Side-chain replacements in a minibinder against coenzyme F420-dependent NADP oxidoreductase

The target is the coenzyme F420-dependent NADP oxidoreductase from Galbibacter.

Target sequence: MKPKTITIIGEYENFPQILLEDLIAQDLQLLFISAGQQKDARFIEKFDELETLAELEFISCEKQACWEADVIILYNPSVIQSKILERIREVATQKTILIISTQSTTINFKALLPHSKVIEIQEKEIKEDTLNTYFSLGEKKVSTPLDSH

Starting binder sequence: SEEERHERRRENWKERVLEELEAQKRNADEVKSIEALEDMLRYSRSAEENFKRRYLEHPEFAEMLRDILRLRAEVIAALEKRLEEVKREARQ

This is the structural model for those sequences.
Amino acid sequence: MKPKTITIIGEYENFPQILLEDLIAQDLQLLFISAGQQKDARFIEKFDELETLAELEFISCEKQACWEADVIILYNPSVIQSKILERIREVATQKTILIISTQSTTINFKALLPHSKVIEIQEKEIKEDTLNTYFSLGEKKVSTPLDSH
Amino acid sequence: SEEERHERRRENWKERVLEELEAQKRNADEVKSIEALEDMLRYSRSAEENFKRRYLEHPEFAEMLRDILRLRAEVIAALEKRLEEVKREARQ
Repeated sequence: MKPKTITIIGEYENFPQILLEDLIAQDLQLLFISAGQQKDARFIEKFDELETLAELEFISCEKQACWEADVIILYNPSVIQSKILERIREVATQKTILIISTQSTTINFKALLPHSKVIEIQEKEIKEDTLNTYFSLGEKKVSTPLDSH
Repeated sequence: SEEERHERRRENWKERVLEELEAQKRNADEVKSIEALEDMLRYSRSAEENFKRRYLEHPEFAEMLRDILRLRAEVIAALEKRLEEVKREARQ
């Protein structure tokens, strides 16, 4: 079984911790857009004490990261809009795109990204059972907490 | 290497896309709603147009995109055939 690739676009330091922890616990390829070596390294330090099964990589090019993705997560896209969305649109065909908004928006993302399955949620709606929905988009790992020696 | 990881992820994505398209082709005969078939065709044709544009703009990925475009065309043909069948049955 080949791990799915999930690309996260947006300020990754603000990405919802509950989703991040659940994603890193899965057998996935997680791609983030590099914010510079120092910030990237500081972000990675958060995972030293966490159960991390996923492979994480920082990519400098959004277009490349999104082309390789099975799932694209757009975090708070109203802040990062026109140039990045145009680059993503060029390669976002036949993918699942999860849009996480922190505020209400009038942007019609389905019209902007017509070639993919677009799912829109508000950050305030995220809770633990929301992650079970994302697990069904990827291959689930049987998690067993029994061997915590 | 970094480039090998990029190439591998693109190939993995291509394989999943092709599997999904094969399933869409197989399942077209099971759809009974004219509205659903018209919606599926609209999205399929839009996706085909995007891949054709990428094929022209990115010759370095032509082989990968050619396989996707071939199978997408087969899916569109299957949906068109099914839509005509359902319309014909509805007129009876």

All structures and effects on binding described here are computed predictions, not measurements.

1. The H6Y mutant is predicted to bind far more weakly than the reference, meaning the best design so far, here the starting binder. H6, in the binder's first helix, rests against target Q64 and E68 and hydrogen-bonds to E68. With tyrosine, the binder has no reliable placement on the target, so its contacts cannot be read. The larger ring may not fit where histidine does.

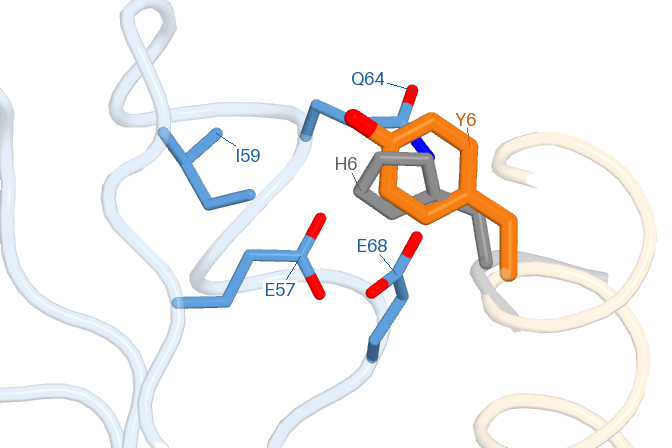
H6Y, with the old side chain in gray, the new one in orange, and target E57, I59, Q64 and E68 in blue. Throughout, dashed lines are the polar contacts of just the one model drawn; the text counts only contacts that most of the models share.

2. Taken alone, R16T is expected to loosen binding relative to the reference. Binder R16, further along the first helix, hydrogen-bonds to the backbone of target K2 and P3, lies against K4 and forms a salt bridge with D70. Threonine only grazes K2 and D70. Although polar, it is probably too short to reach these partners. The reference keeps R16.

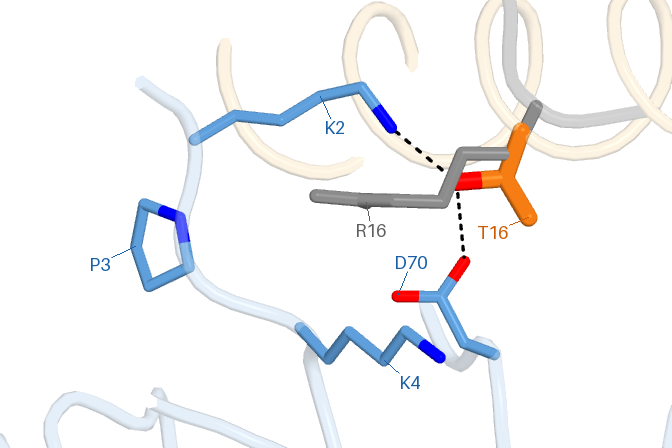
R16T beside target K2, P3, K4 and D70.

3. There is reason to expect that Q24E+F61H strengthens binding. In the binder's first helix, Q24 has no lasting target contact, whereas E24 accepts a hydrogen bond from target Q94, although binder L21 loses touch with that residue. In the loop after the second helix, H61 lies against target W67 as F61 did, offering a smaller, more polar ring. Neither replacement is tested separately, so the credit cannot be divided. This mutant becomes the reference.

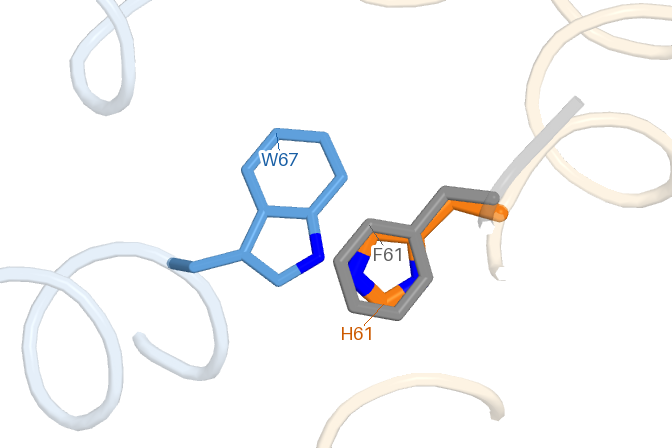
F61H beside target W67.

4. If the binder is given S46K+N50V, it is predicted to bind worse than the reference. In its second helix, S46 hydrogen-bonds to target H115 and N50 to target T93. Lysine and valine keep touching those residues but make none of the hydrogen bonds. The bonds from binder E24 to target Q94 and from binder Y43 to the H115 backbone also disappear. This patch seems to favor small polar groups, though either replacement could be responsible. Both are dropped.

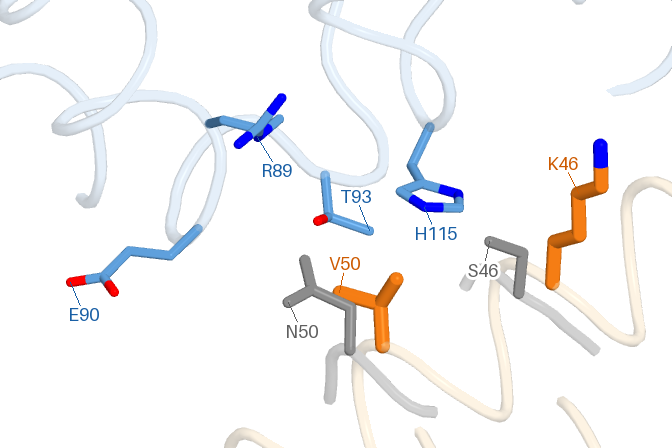
S46K+N50V with target R89, E90, T93 and H115.

5. Under R9K, predicted affinity goes down. Binder R9, in the first helix, lies across target T5, Q29, L31 and E68, hydrogen-bonds to Q29 and forms salt bridges with both E57 and E68. Lysine keeps the E57 bridge and much of the packing, but loses the E68 bridge, the Q29 bond and the T5 contact. Charge alone appears insufficient: arginine's broad guanidinium group can serve several partners at once. R9 stays.

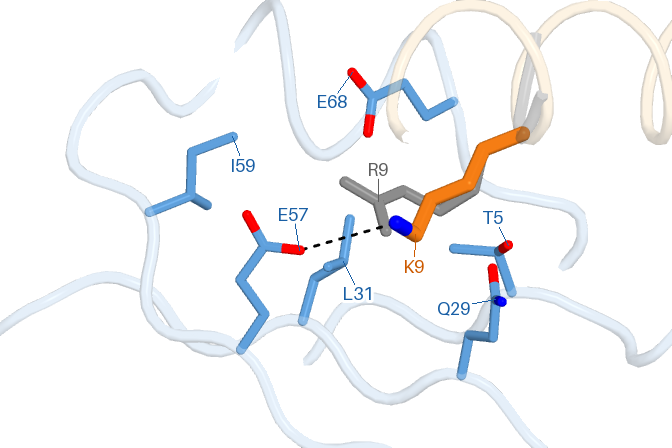
R9K among target T5, Q29, L31, E57, I59 and E68.

6. Following H6F+R9M, the binder is predicted to hold the target less tightly than the reference does. F6 still touches target Q64 but gives up histidine's hydrogen bond to E68. M9 touches only E68 and forms no salt bridges. Both replacements put nonpolar side chains opposite an acidic patch, a plausible cause of the decline, though their shares are unknown. New hydrogen bonds from binder N12 and R16 do not make up for it, and neither replacement is kept.

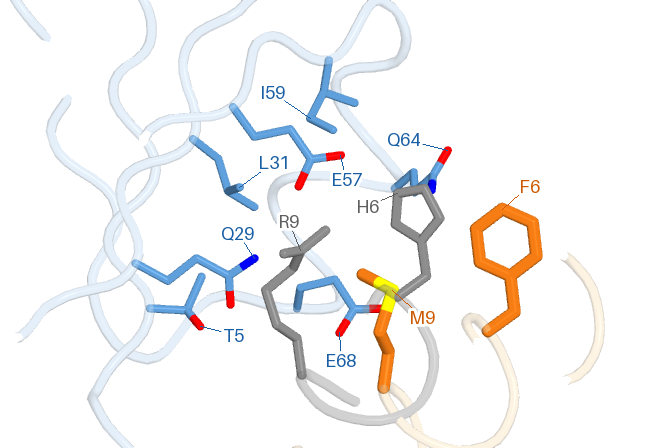
H6F+R9M with target T5, Q29, L31, E57, I59, Q64 and E68.

7. The R54Q mutant has stronger predicted binding than the reference. In the current reference, R54 of the second helix only leans on target W67. Glutamine keeps that contact and adds a hydrogen bond to target T93. Binder N50 also gains a bond to the target E90 backbone, and L21 returns to Q94, while E24 loses its bond there. A shorter, neutral amide may settle more easily among these polar groups. The reference now carries Q24E+R54Q+F61H.

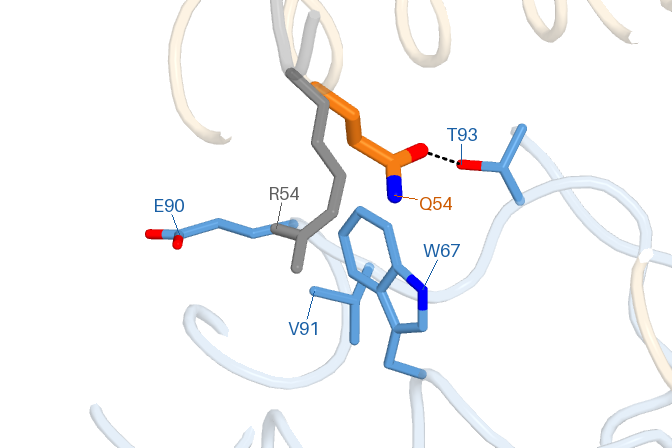
R54Q with target W67, E90, V91 and T93.

8. On its own, A23K is expected to leave binding about as tight as that of the reference. Neither alanine nor lysine at this first-helix position makes a lasting contact with the target, so the added charge has no evident partner. The replacement is not carried forward.

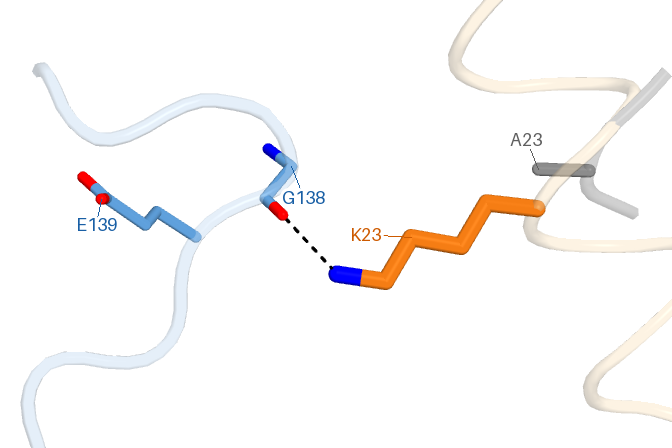
A23K with target G138 and E139.

9. There is reason to expect that R16M makes binding much weaker. Methionine is long enough to lie against target K4 and D70, as arginine does, but it loses the D70 salt bridge and the hydrogen bonds to the K2 and P3 backbone. Elsewhere, binder Q54 trades its bond to target T93 for one to the E90 backbone, and binder H58 leaves W67. Together with R16T, this suggests that position 16 needs both reach and hydrogen bonding. The reference is unchanged.

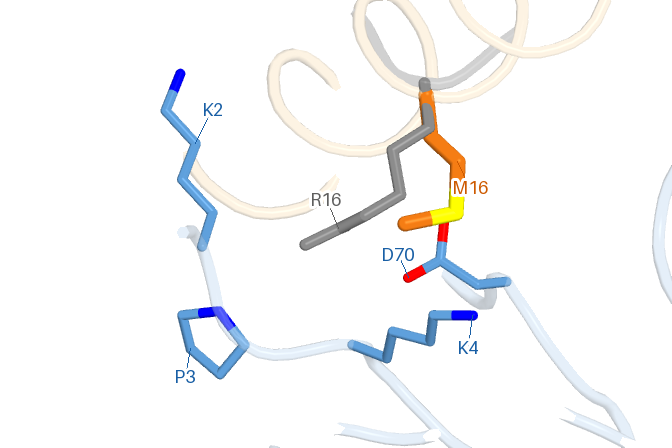
R16M beside target K2, P3, K4 and D70.

10. Given R9F, the binder is expected to bind worse than the reference. Phenylalanine rests on target W67 and E68, abandoning arginine's contacts with T5, Q29 and L31 and both salt bridges. The binder shifts on the target, and its H6 loses hold of Q64 and the hydrogen bond to E68. As with lysine and methionine, the likely problem is that the new side chain cannot pair with both glutamates. R9 is retained.

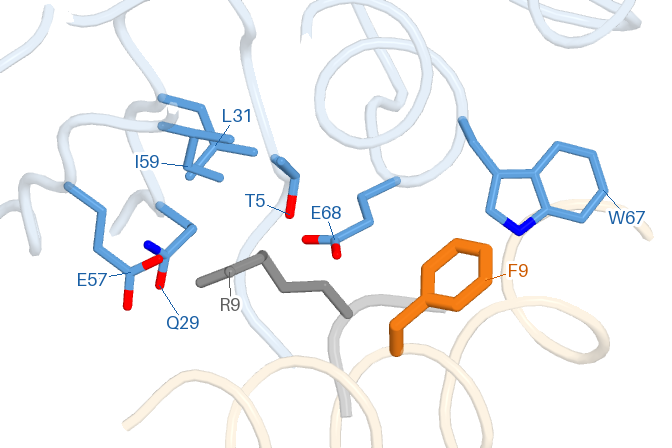
R9F among target T5, Q29, L31, E57, I59, W67 and E68.

11. Under A47L, computed affinity holds roughly steady. A47, in the binder's second helix, only brushes target T93 and H115, while leucine makes fuller contact with H115. However, binder Y43 loses its own contact with H115, and other contacts come and go across the interface. The extra bulk seems to redistribute packing with no net benefit, and the reference keeps alanine.

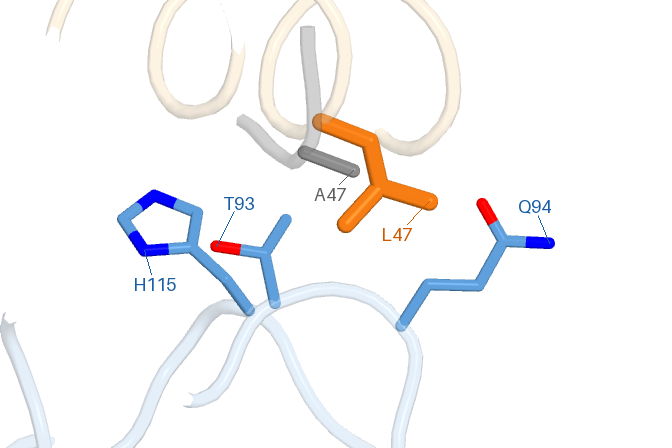
A47L with target T93, Q94 and H115.

12. Following R16H, the binder is predicted to bind more tightly than the reference. Histidine gives up the P3 bond, but still hydrogen-bonds to the target K2 backbone, replaces the D70 salt bridge with a hydrogen bond, and lies against K2, K4 and D70. Nearby, binder W13 gains a bond to the target A69 backbone. Unlike threonine and methionine, histidine keeps polar links to both K2 and D70, so these seem to matter more than a full positive charge. Its compact, mostly neutral ring may also sit more comfortably than arginine beside two lysines. R16H joins the reference.

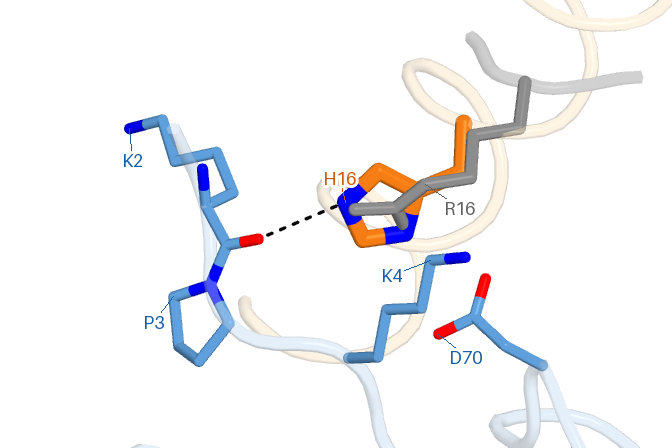
R16H beside target K2, P3, K4 and D70.

13. The M40L mutant is on par with the reference in predicted binding. M40, in the second helix, has no consistent target contact, and leucine only just reaches target T144. A salt bridge appears between binder E20 and target K117 without an overall gain. This exchange of similar nonpolar residues at the rim is not adopted.

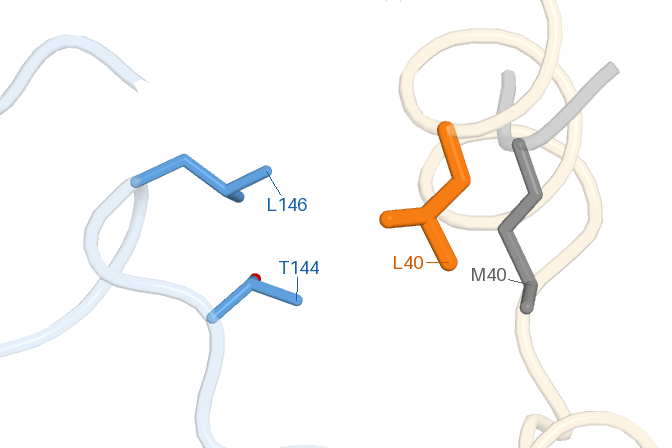
M40L with target T144 and L146.

14. Taken as a pair, A23W+L65F is predicted to bind about as tightly as the reference. Tryptophan at binder position 23 finds no steady partner, just as lysine found none. In the third helix, F65 lies against target W67, which L65 hardly reaches, but binder Q54 and M64 lose their contacts with that same ring. The side chains around W67 may be competing for limited space. Neither replacement is kept.

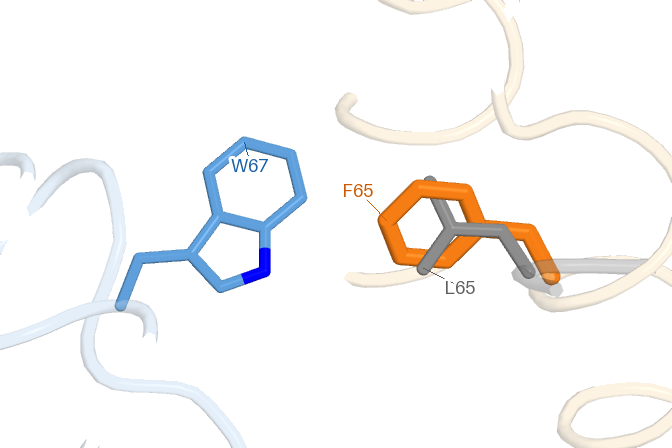
L65F beside target W67.

15. L56K is expected to make binding neither stronger nor weaker. Binder position 56 stays clear of the target as either leucine or lysine, which probably explains the indifference. Nearby binder H58 loses contact with target W67 at no apparent cost. The reference keeps L56.

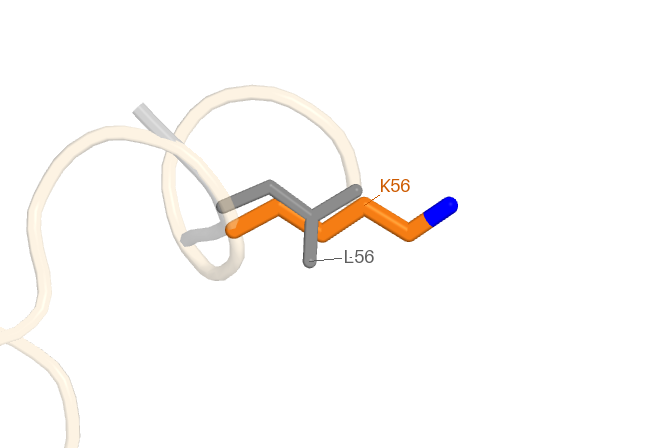
L56K, with no target residue close enough to be drawn.

16. If the binder is given Y43S, it is predicted to bind worse than the reference. Y43, in the second helix, spreads its ring against target S116 and K117, while serine makes no lasting contact. Neighboring binder S46 also loses its hydrogen bond to the target P114 backbone. A large side chain seems necessary to span the gap and support this edge of the interface. Y43 stays.

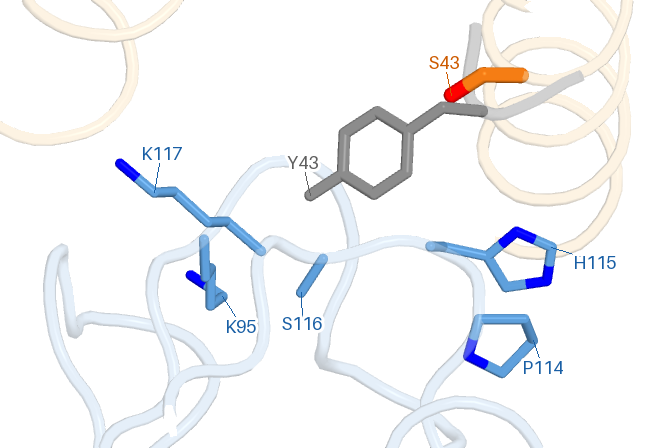
Y43S with target K95, P114, H115, S116 and K117.

17. Under N50S+R72K, predicted affinity is essentially unchanged. In the second helix, S50 preserves asparagine's hydrogen bond to target T93 and its contact with H115. In the third, K72 hydrogen-bonds to target Q94 as arginine does. Both replacements conserve the existing bonds, which may be why the pair is tolerated, but neither is carried forward.

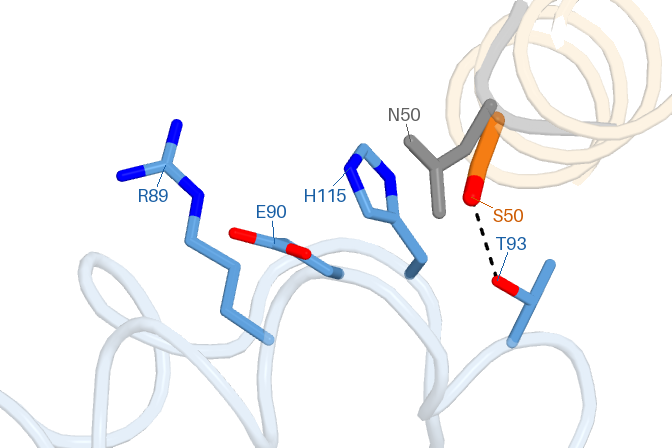
N50S with target R89, E90, T93 and H115.

The best design overall is the reference reached with mutant 12, carrying R16H+Q24E+R54Q+F61H. It is predicted to bind far better than the starting binder, and its interface is modelled with confidence.

Final binder sequence: SEEERHERRRENWKEHVLEELEAEKRNADEVKSIEALEDMLRYSRSAEENFKRQYLEHPEHAEMLRDILRLRAEVIAALEKRLEEVKREARQ

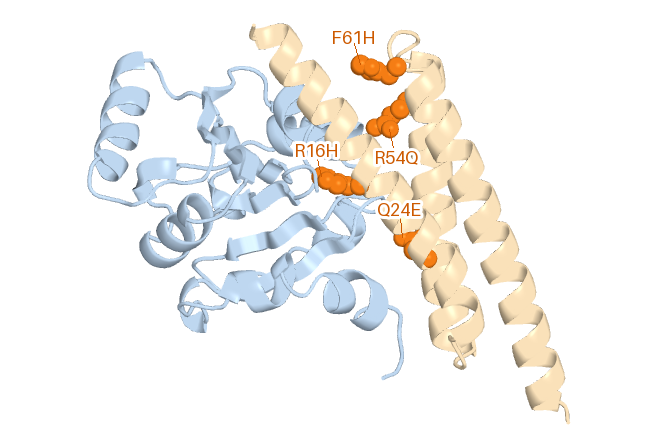
The final complex, with the target in pale blue, the binder in pale orange and the side chains that differ from the start as orange spheres.

Against this target, the predictions favor side chains that reach polar partners and bond to several at once. On the binder's first helix, the acidic patch of target E57 and E68 is best served by R9 and H6, supported by salt bridges from R5 and R10. Position 16 needs to link the target K2 backbone with D70, and histidine does so best among the residues tried.

On the second helix, the predictions favor the large ring of Y43 against target S116 and K117, small hydrogen-bonding residues at 46 and 50 facing H115 and T93, and glutamine at 54 bonding to T93 and the E90 and V91 backbone. Binder Q54, H58, H61 and M64 surround target W67, while V17, L21, F51 and R72 meet Q94. E24 and H61 are predicted to help as a pair, though E24 has no steady contact in the final model.

The predictions argue against tyrosine at 6, lysine or nonpolar residues at 9, threonine or methionine at 16, serine at 43, and the S46K+N50V combination. Extra bulk at 47 or 65, and changes at outlying positions 23, 40 and 56, bring no computed gain in the mutants tried.